The target was the bacterial growth inhibitor PemK, the toxin of a toxin–antitoxin pair. The site combined its N-terminal residues, an acidic helical patch bearing a phenylalanine, and an arginine on another helix.

Target sequence: MGLSQYDVCLVQLDPTVGKEIKKTRPCLILSPDEMNEFSHTIIIAPMTTKDHLEIPTRIRTKFQKKIGWIALDQLGSIDKRRITKTLGAINRTCISKIKAVLKEMLID

Starting nanobody: QVQLVESGGALVQPGGSLRLSCAASGFTISGRFLRWYRQAPGKEREWVAGMSGYDSRTSYEDSVKGRFTISRDDARNTVYLQMNSLKPEDTAVYYCNVKVDEHYWGQGTQVTVSS

Modelled complex:
């Protein structure tokens, strides 16, 4: 599967203990392409429909005609096997905002 | 100014071979992650092969593994896809892709495998 940095993908939620769960959640790929292609895990941030305007690490975006928020405060590592589909790139203007927030959170 | 131009698509018989080229301009392919995609009529674009810019490691979609080979020639600034043992299911428009500041795509080259 071709996994590119700043693309949106669908990630299968972990099964509930003793039950099979099929629900997926959109997530933004944050890891670089080398990690995405050759490591067992990638770094993602989940996307949510809940409006958290007071949380500076959450970035409003429009993707596939729907409004959502990229929850950079919830970034994490996942096993690539949980990825079921890729949906295409996030808006370029969002990428600039994402980089700025990540730099403030993690680097500066 | 970033441009990718695919070429080499043709009509071939099942079991045949074809080599696609993707000429890049406006950037150098050295150090960049390089990919091939394909899109059959009425289907979504699907990933086919990828190649690391640093160590030349390659990866392939399961259905093409062992039949297709991605390669590059940095001196010519060109990416290749060698396609062997072609099947009717390989019929598609083939695109090369690179991400510089954003994803760039060529116009595609048509591959038709006719039984």
């Amino acid at each position: 599967m071709g996994l590119s940095q700043y693309d949106v993908c669908l990630v299968q939620l972990d099964p509930t203990v003793g039950k099979e769960i099929k629900k997926t959640r959109p997530c933004l790929i944050l890891s670089p392409d080398e990690m995405n292609e050759f490591s067992h895990t990638i770094i993602i941030a989940p996307m949510t429909t809940k409006d958290h305007l007071e949380i500076p690490t959450r970035i409003r975006t429009k993707f596939q005609k729907k409004i959502g928020w990229i929850a950079l405060d919830q970034l994490g590592s996942i096993d690539k096997r949980r990825i079921t589909k890729t949906l295409g790139a996030i808006n370029r203007t969002c990428i600039s905002k994402i980089k700025a927030v990540l730099k403030e959170m993690l680097i500066d | 100014q970033v441009q990718l131009v695919e070429s080499g698509g043709a009509l071939v018989q099942p079991g045949g071979s074809l080599r696609l080229s993707c000429a890049a301009s406006g950037f150098t392919i050295s150090g960049r992650f390089l990919r091939w995609y394909r899109q059959a009529p009425g289907k979504e674009r699907e990933w086919v092969a990828g190649m690391s810019g640093y160590d030349s490691r390659t990866s392939y979609e399961d259905s093409v593994k062992g039949r297709f080979t991605i390669s590059r020639d940095d001196a010519r600034n060109t990416v290749y896809l060698q396609m062997n043992s072609l099947k009717p299911e390989d019929t598609a428009v083939y695109y090369c892709n690179v991400k510089v500041d954003e994803h760039y795509w060529g116009q595609g080259t048509q591959v038709t495998v006719s039984s």

Residues are numbered sequentially along each chain, not by an antibody scheme. Every structure and binding verdict here came from computation rather than experiment. Each variant was built on and compared with the baseline, the best design up to that point. All edits were in the binder.

## Variant 1: R57D/E102P

Binder R57 in CDR2 packed against target F38, and E102 in CDR3 formed a salt bridge with target R92. R57D/E102P left the predicted hold on the target far looser. No reliable pose emerged. A short acid beside an acidic patch and a backbone-restricting proline were both plausible causes.

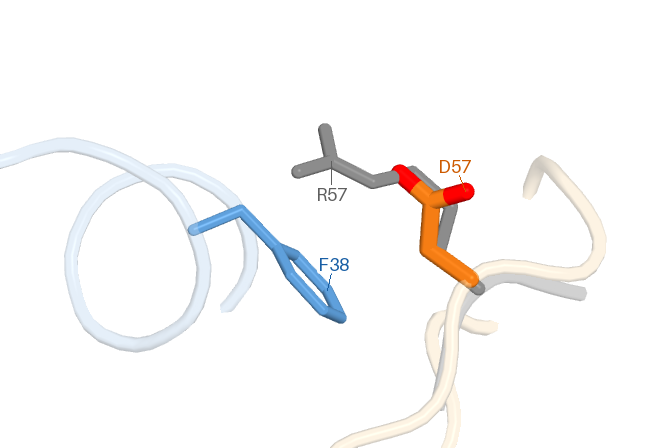
R57D overlaid on the baseline pose near target F38, with the old side chain gray, the new one orange and target residues blue. The close-ups each come from a single predicted structure, whose polar contacts are dashed; the text goes by what most predictions agree on, which may be fewer bonds.

## Variant 2: F33P/S56G/R57P

Binder F33 in CDR1 lay against target D33, E34, E37 and F38. In CDR2, S56 had no steady contact and R57 touched target F38. The variant was predicted to be a far poorer binder. Its placement was uncertain, perhaps because the prolines removed packing surface and distorted the loops.

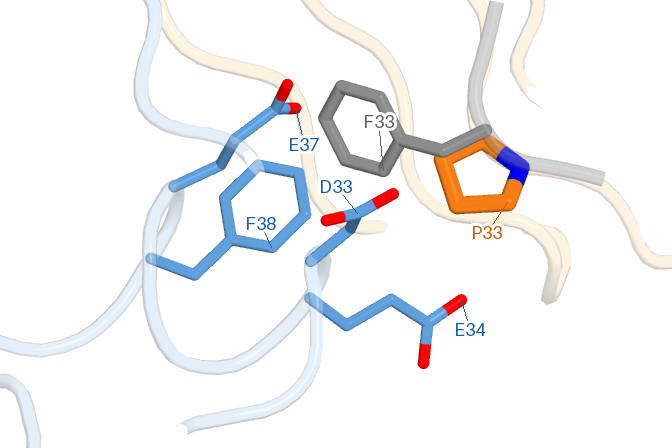
F33P beside target D33, E34, E37 and F38.

## Variant 3: K99R

Binder K99 in CDR3 hydrogen-bonded to the backbone of target Q5. The computed effect of K99R was to boost binding. Arginine hydrogen-bonded to Q5 and also packed on target Y6, probably helped by its longer reach and flat guanidinium group. This variant became the baseline.

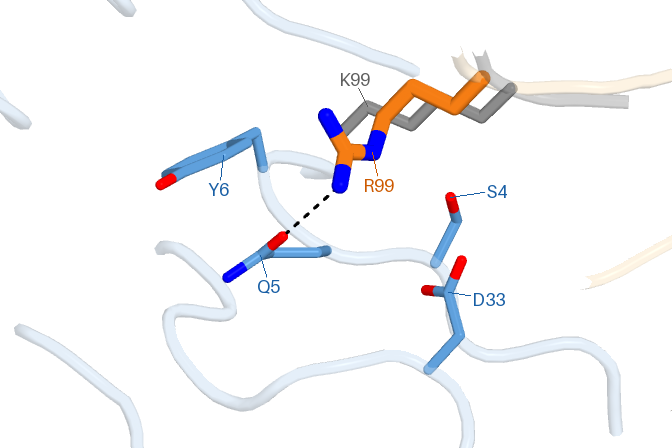
K99R beside target S4, Q5, Y6 and D33.

## Variant 4: R35A

Binder R35 in CDR1 hydrogen-bonded to the backbone of target L3, packed on target S4 and paired with target D33. R35A was classed as sharply reducing predicted affinity. No dependable complex was found. This lone edit suggested that the arginine was an anchor, linking the target's N-terminus to its acidic helix as a methyl group could not.

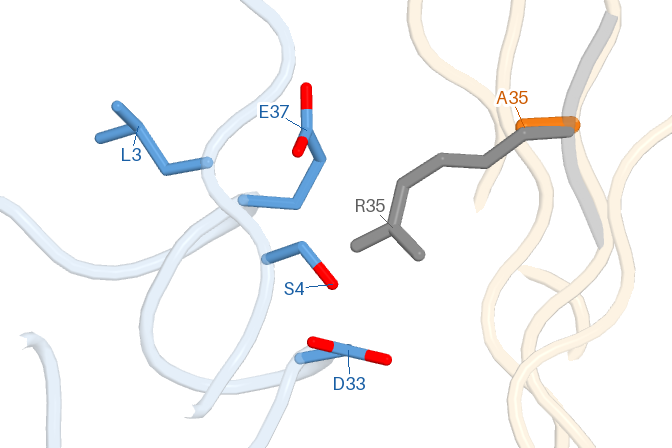
R35A overlaid on the baseline pose near target L3, S4, D33 and E37.

## Variant 5: F33T/R35V/Y104F

Binder F33 covered the acidic helix, R35 engaged target L3, S4 and D33, and Y104 in CDR3 had no steady contact. Together the edits made for a far worse binder in the model. The pose was unresolved. Losing R35 might have sufficed, so the other edits could not be judged.

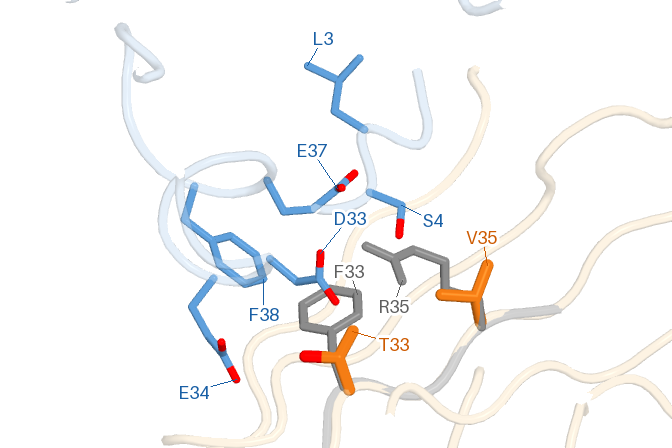
F33T and R35V overlaid on the baseline pose near target L3, S4, D33, E34, E37 and F38.

## Variant 6: F33R/R35G/R57T

Binder F33 and R57 both packed on target F38, while R35 paired with target D33. The edits left the modelled grip much looser, with no credible pose. An arginine at position 33 apparently could not stand in for the one removed from position 35, at least in this combination.

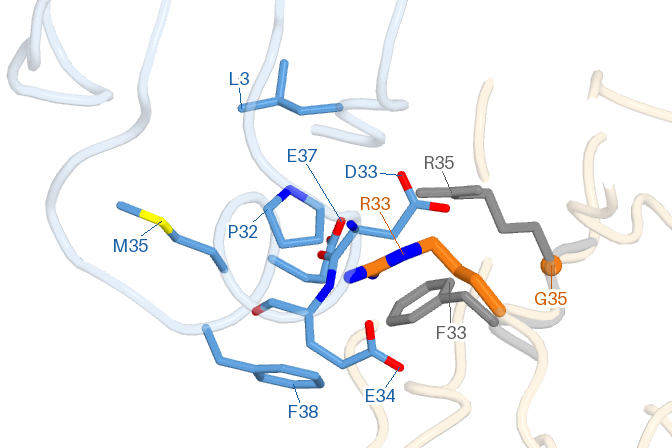
F33R and R35G overlaid on the baseline pose near target L3, D33, E34, E37 and F38.

## Variant 7: F33L/S52A/D55G

Binder F33 rested on the acidic helix. In CDR2, S52 hydrogen-bonded to target E34 and packed on E34 and F38, while D55 had no steady contact. Predicted binding was on par with the baseline.

L33 and A52 both kept contact with target F38 but lost E34. The salt bridge to target D33 passed from binder R35 to R99, and R35 gained a hydrogen bond to target S4. Leucine seemed an adequate hydrophobic substitute, and the new contacts may have offset the losses.

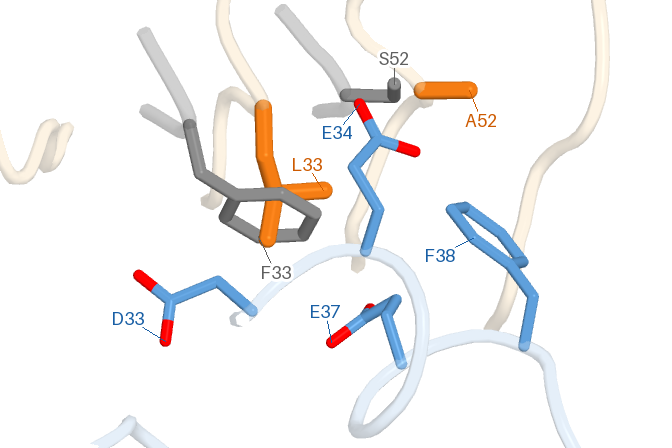
F33L and S52A beside target D33, E34, E37 and F38.

## Variant 8: G53R/T58I

In CDR2, the backbone of binder G53 hydrogen-bonded to target E34, and T58 only grazed target F38. The predicted effect was to reduce binding severely. No trustworthy pose remained. Despite its complementary charge, arginine may have crowded a turn suited to glycine, although T58I was not tested separately.

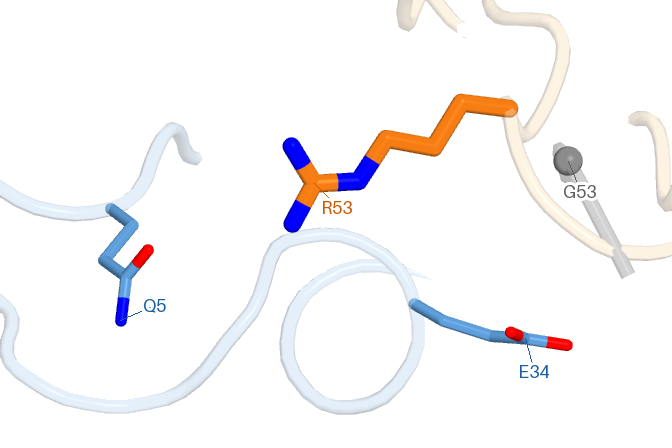
G53R beside target Q5 and E34.

## Variant 9: E102Q

Binder E102 formed a salt bridge with target R92. E102Q was classed as neutral for predicted affinity. Glutamine hardly reached R92, suggesting that this charge pair contributed little, as is common for exposed salt bridges. The baseline kept its glutamate.

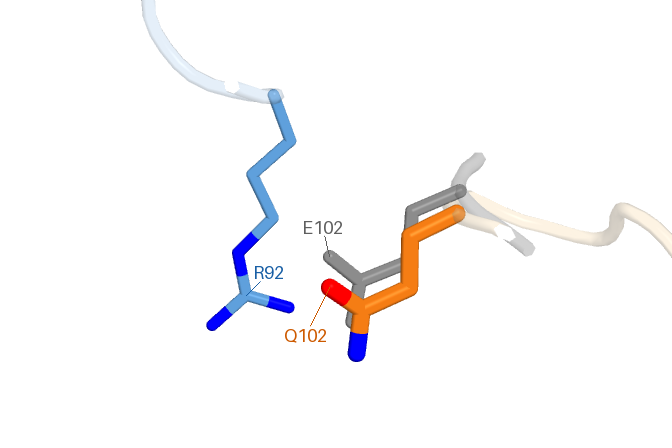
E102Q beside target R92.

## Variant 10: T58M

Binder T58 made only glancing contact with target F38. T58M made for an essentially unchanged binder in the prediction. Methionine also just brushed F38, so its extra hydrophobic length apparently found little to pack against.

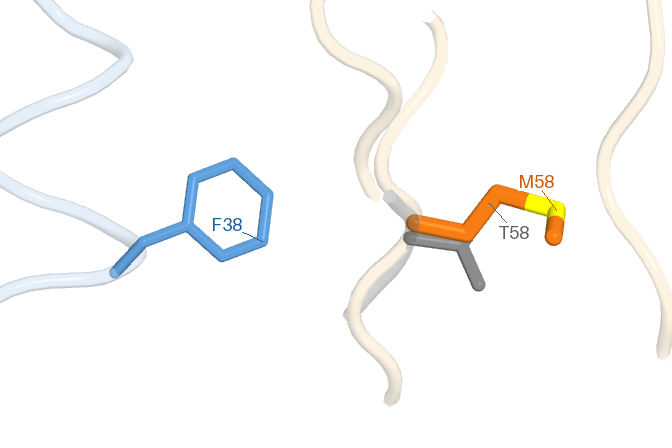
T58M beside target F38.

## Variant 11: F33Y/R35I/Y104N

Binder F33 packed on the acidic helix, R35 engaged target L3, S4 and D33, and Y104 lacked a steady partner. The edits left the computed hold far looser, and the complex could not be modelled with confidence. Isoleucine offered bulk without charge or side-chain hydrogen bonding, which fitted the inference that position 35 needed arginine's polar end.

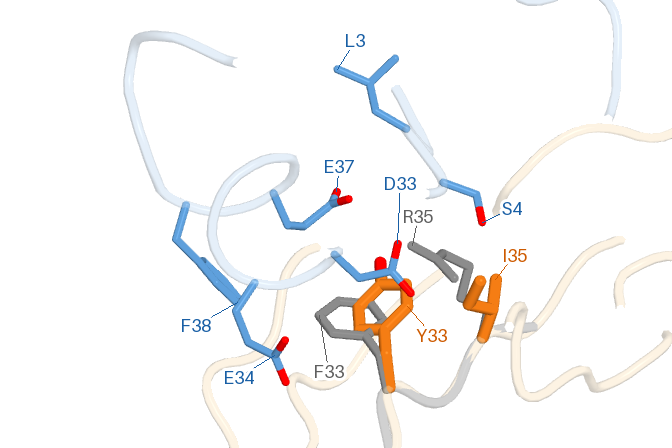
F33Y and R35I overlaid on the baseline pose near target L3, S4, D33, E34, E37 and F38.

## Variant 12: R99M/V100I

Binder R99 hydrogen-bonded to target Q5 and packed on Y6, while neighbouring V100 had no steady contact. The pair was predicted to give a better binder and became the baseline.

M99 packed on target S4 and A89, and I100 made no steady contact. Binder R35 gained a hydrogen bond to target S4 as H103 lost one, and binder S59 lost its packing on target E37. Methionine's new packing or an indirect effect of isoleucine could have been responsible.

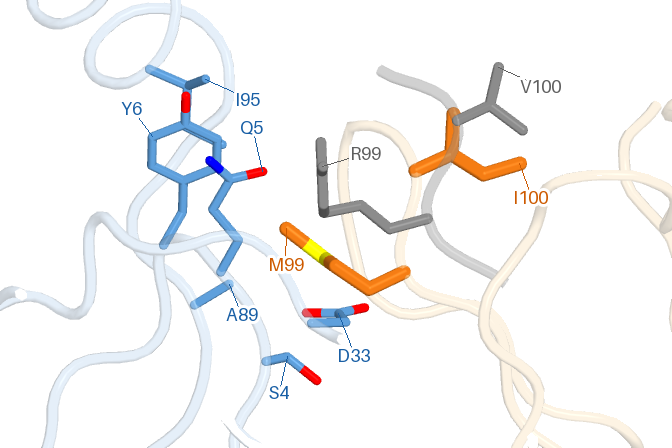
R99M and V100I near target S4, Q5, Y6, D33 and A89.

## Variant 13: M51V/M99R

Binder M51 in CDR2 had no steady contact, and M99 packed on target S4 and A89. The modelled effect was to reduce binding. V51 stayed clear of the target, while R99 regained target Q5 and Y6. However, binder G53 lost its backbone bond to target E34, and D101 stopped packing on target R92. Those losses may have outweighed arginine's contacts, but neither edit could be singled out.

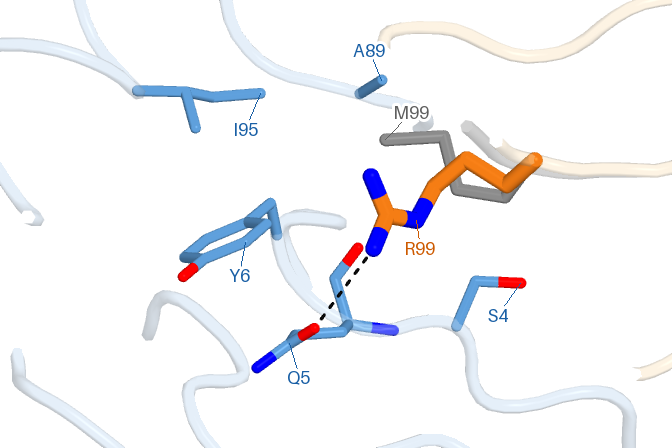
M99R near target S4, Q5, Y6 and A89.

## Variant 14: F33L/T58R/E102D

Binder F33 packed on the acidic helix, T58 skimmed target F38, and E102 paired with target R92. The combination was classed as lowering predicted affinity.

Each new residue kept its predecessor's contacts. Binder W47 and S59 gained contacts with target E37, but R35 and M99 lost packing on target S4, and S52 on target E34. These mixed changes did not clearly explain the decline.

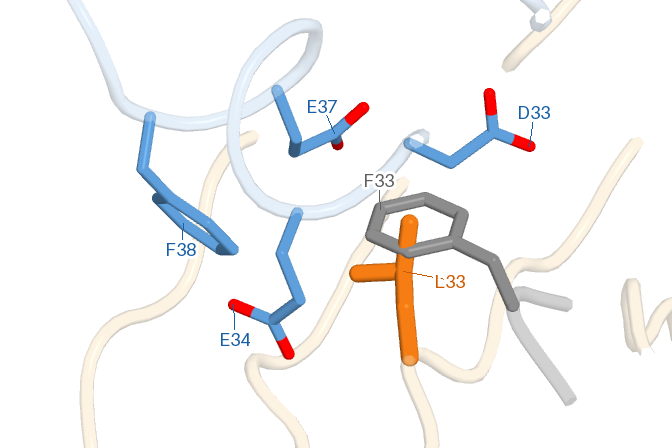
F33L beside target D33, E34, E37 and F38.

## Variant 15: F33L/M99R/E102D

Binder F33 lay on the acidic helix, M99 touched target S4 and A89, and E102 paired with target R92. These edits made for a better predicted binder, which became the baseline.

L33 packed on target D33, E37 and F38, and D102 kept the salt bridge. R99 hydrogen-bonded to the backbone of target Q5 and took over the D33 salt bridge from binder R35, while framework W47 engaged target E37. R99 had also reached D33 in variant 7, suggesting that the smaller leucine allowed this arrangement. Since these edits had all appeared in poorer variants, the benefit probably depended on their combination.

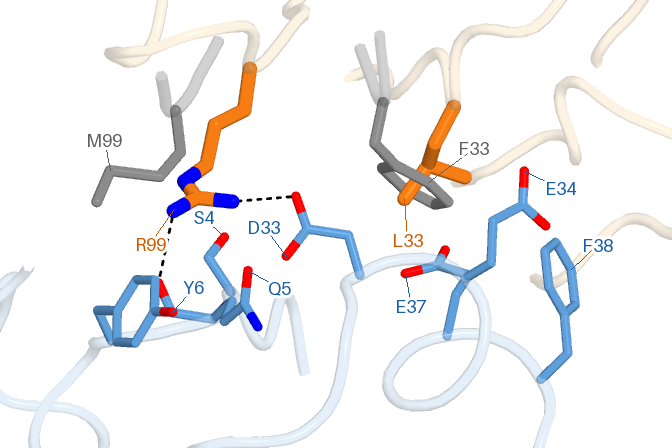
F33L and M99R near target S4, Q5, Y6, D33, E34, E37 and F38.

## Variant 16: I29L/M51V

Binder I29 in CDR1 had no steady contact, and M51 scarcely touched target F38. The edits left the predicted hold about as it was. L29 likewise made no steady contact and V51 only grazed F38, so these conservative swaps were probably too peripheral to matter here.

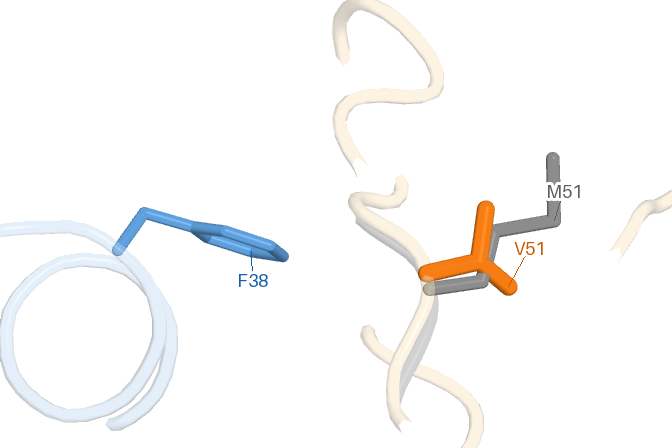
M51V near target F38.

## Variant 17: T58R

Binder T58 lay at the fringe of target F38. T58R was predicted to be on par with the baseline. Arginine remained just as marginal and formed no salt bridge, suggesting that added positive charge offered little without a partner in reach.

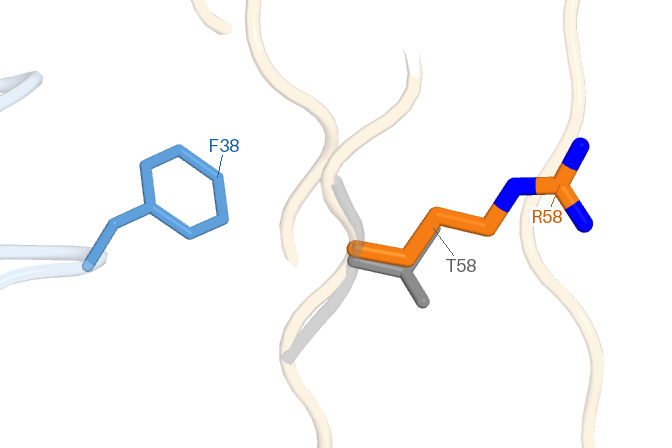
T58R beside target F38.

## What the target favored

The best design was variant 15, carrying F33L/K99R/V100I/E102D relative to the start. It had a confidently modelled interface and was predicted to bind far better than the starting nanobody.

Final sequence: QVQLVESGGALVQPGGSLRLSCAASGFTISGRLLRWYRQAPGKEREWVAGMSGYDSRTSYEDSVKGRFTISRDDARNTVYLQMNSLKPEDTAVYYCNVRIDDHYWGQGTQVTVSS

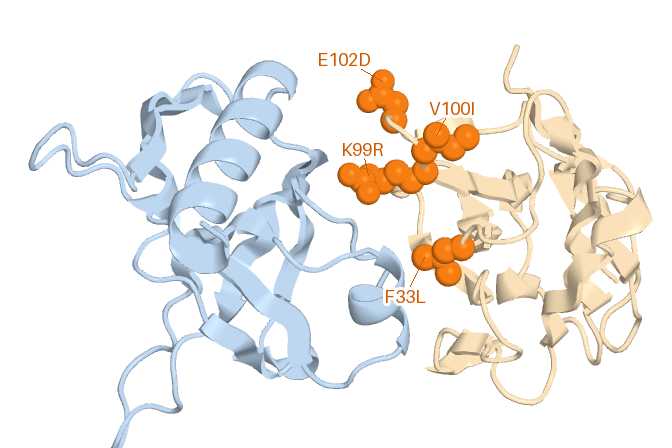
The final complex, with the target pale blue, the binder pale orange and side chains differing from the start as orange spheres.

The predictions most clearly favored arginine at binder position 35, which in the final model hydrogen-bonded to target L3 and S4 and paired with E37. Position 33 suited a hydrophobic side chain over the acidic helix and target F38. Position 99 accepted arginine or methionine depending on its context, with arginine reaching target Q5 and D33 when leucine occupied position 33.

Binder S52, G53, Y54, R57 and S59 surrounded target E34, E37 and F38 with hydrogen bonds, packing and a salt bridge, while W47 covered the target's N-terminus and E37. The acid at binder position 102 appeared optional, and position 58 tolerated long side chains without benefit.

Above all, the predictions argued against replacing binder R35 with a small or nonpolar residue. Less directly, since these edits came only in combinations, they disfavored prolines in the contact loops, a bulky residue at position 53 and the loss of R57.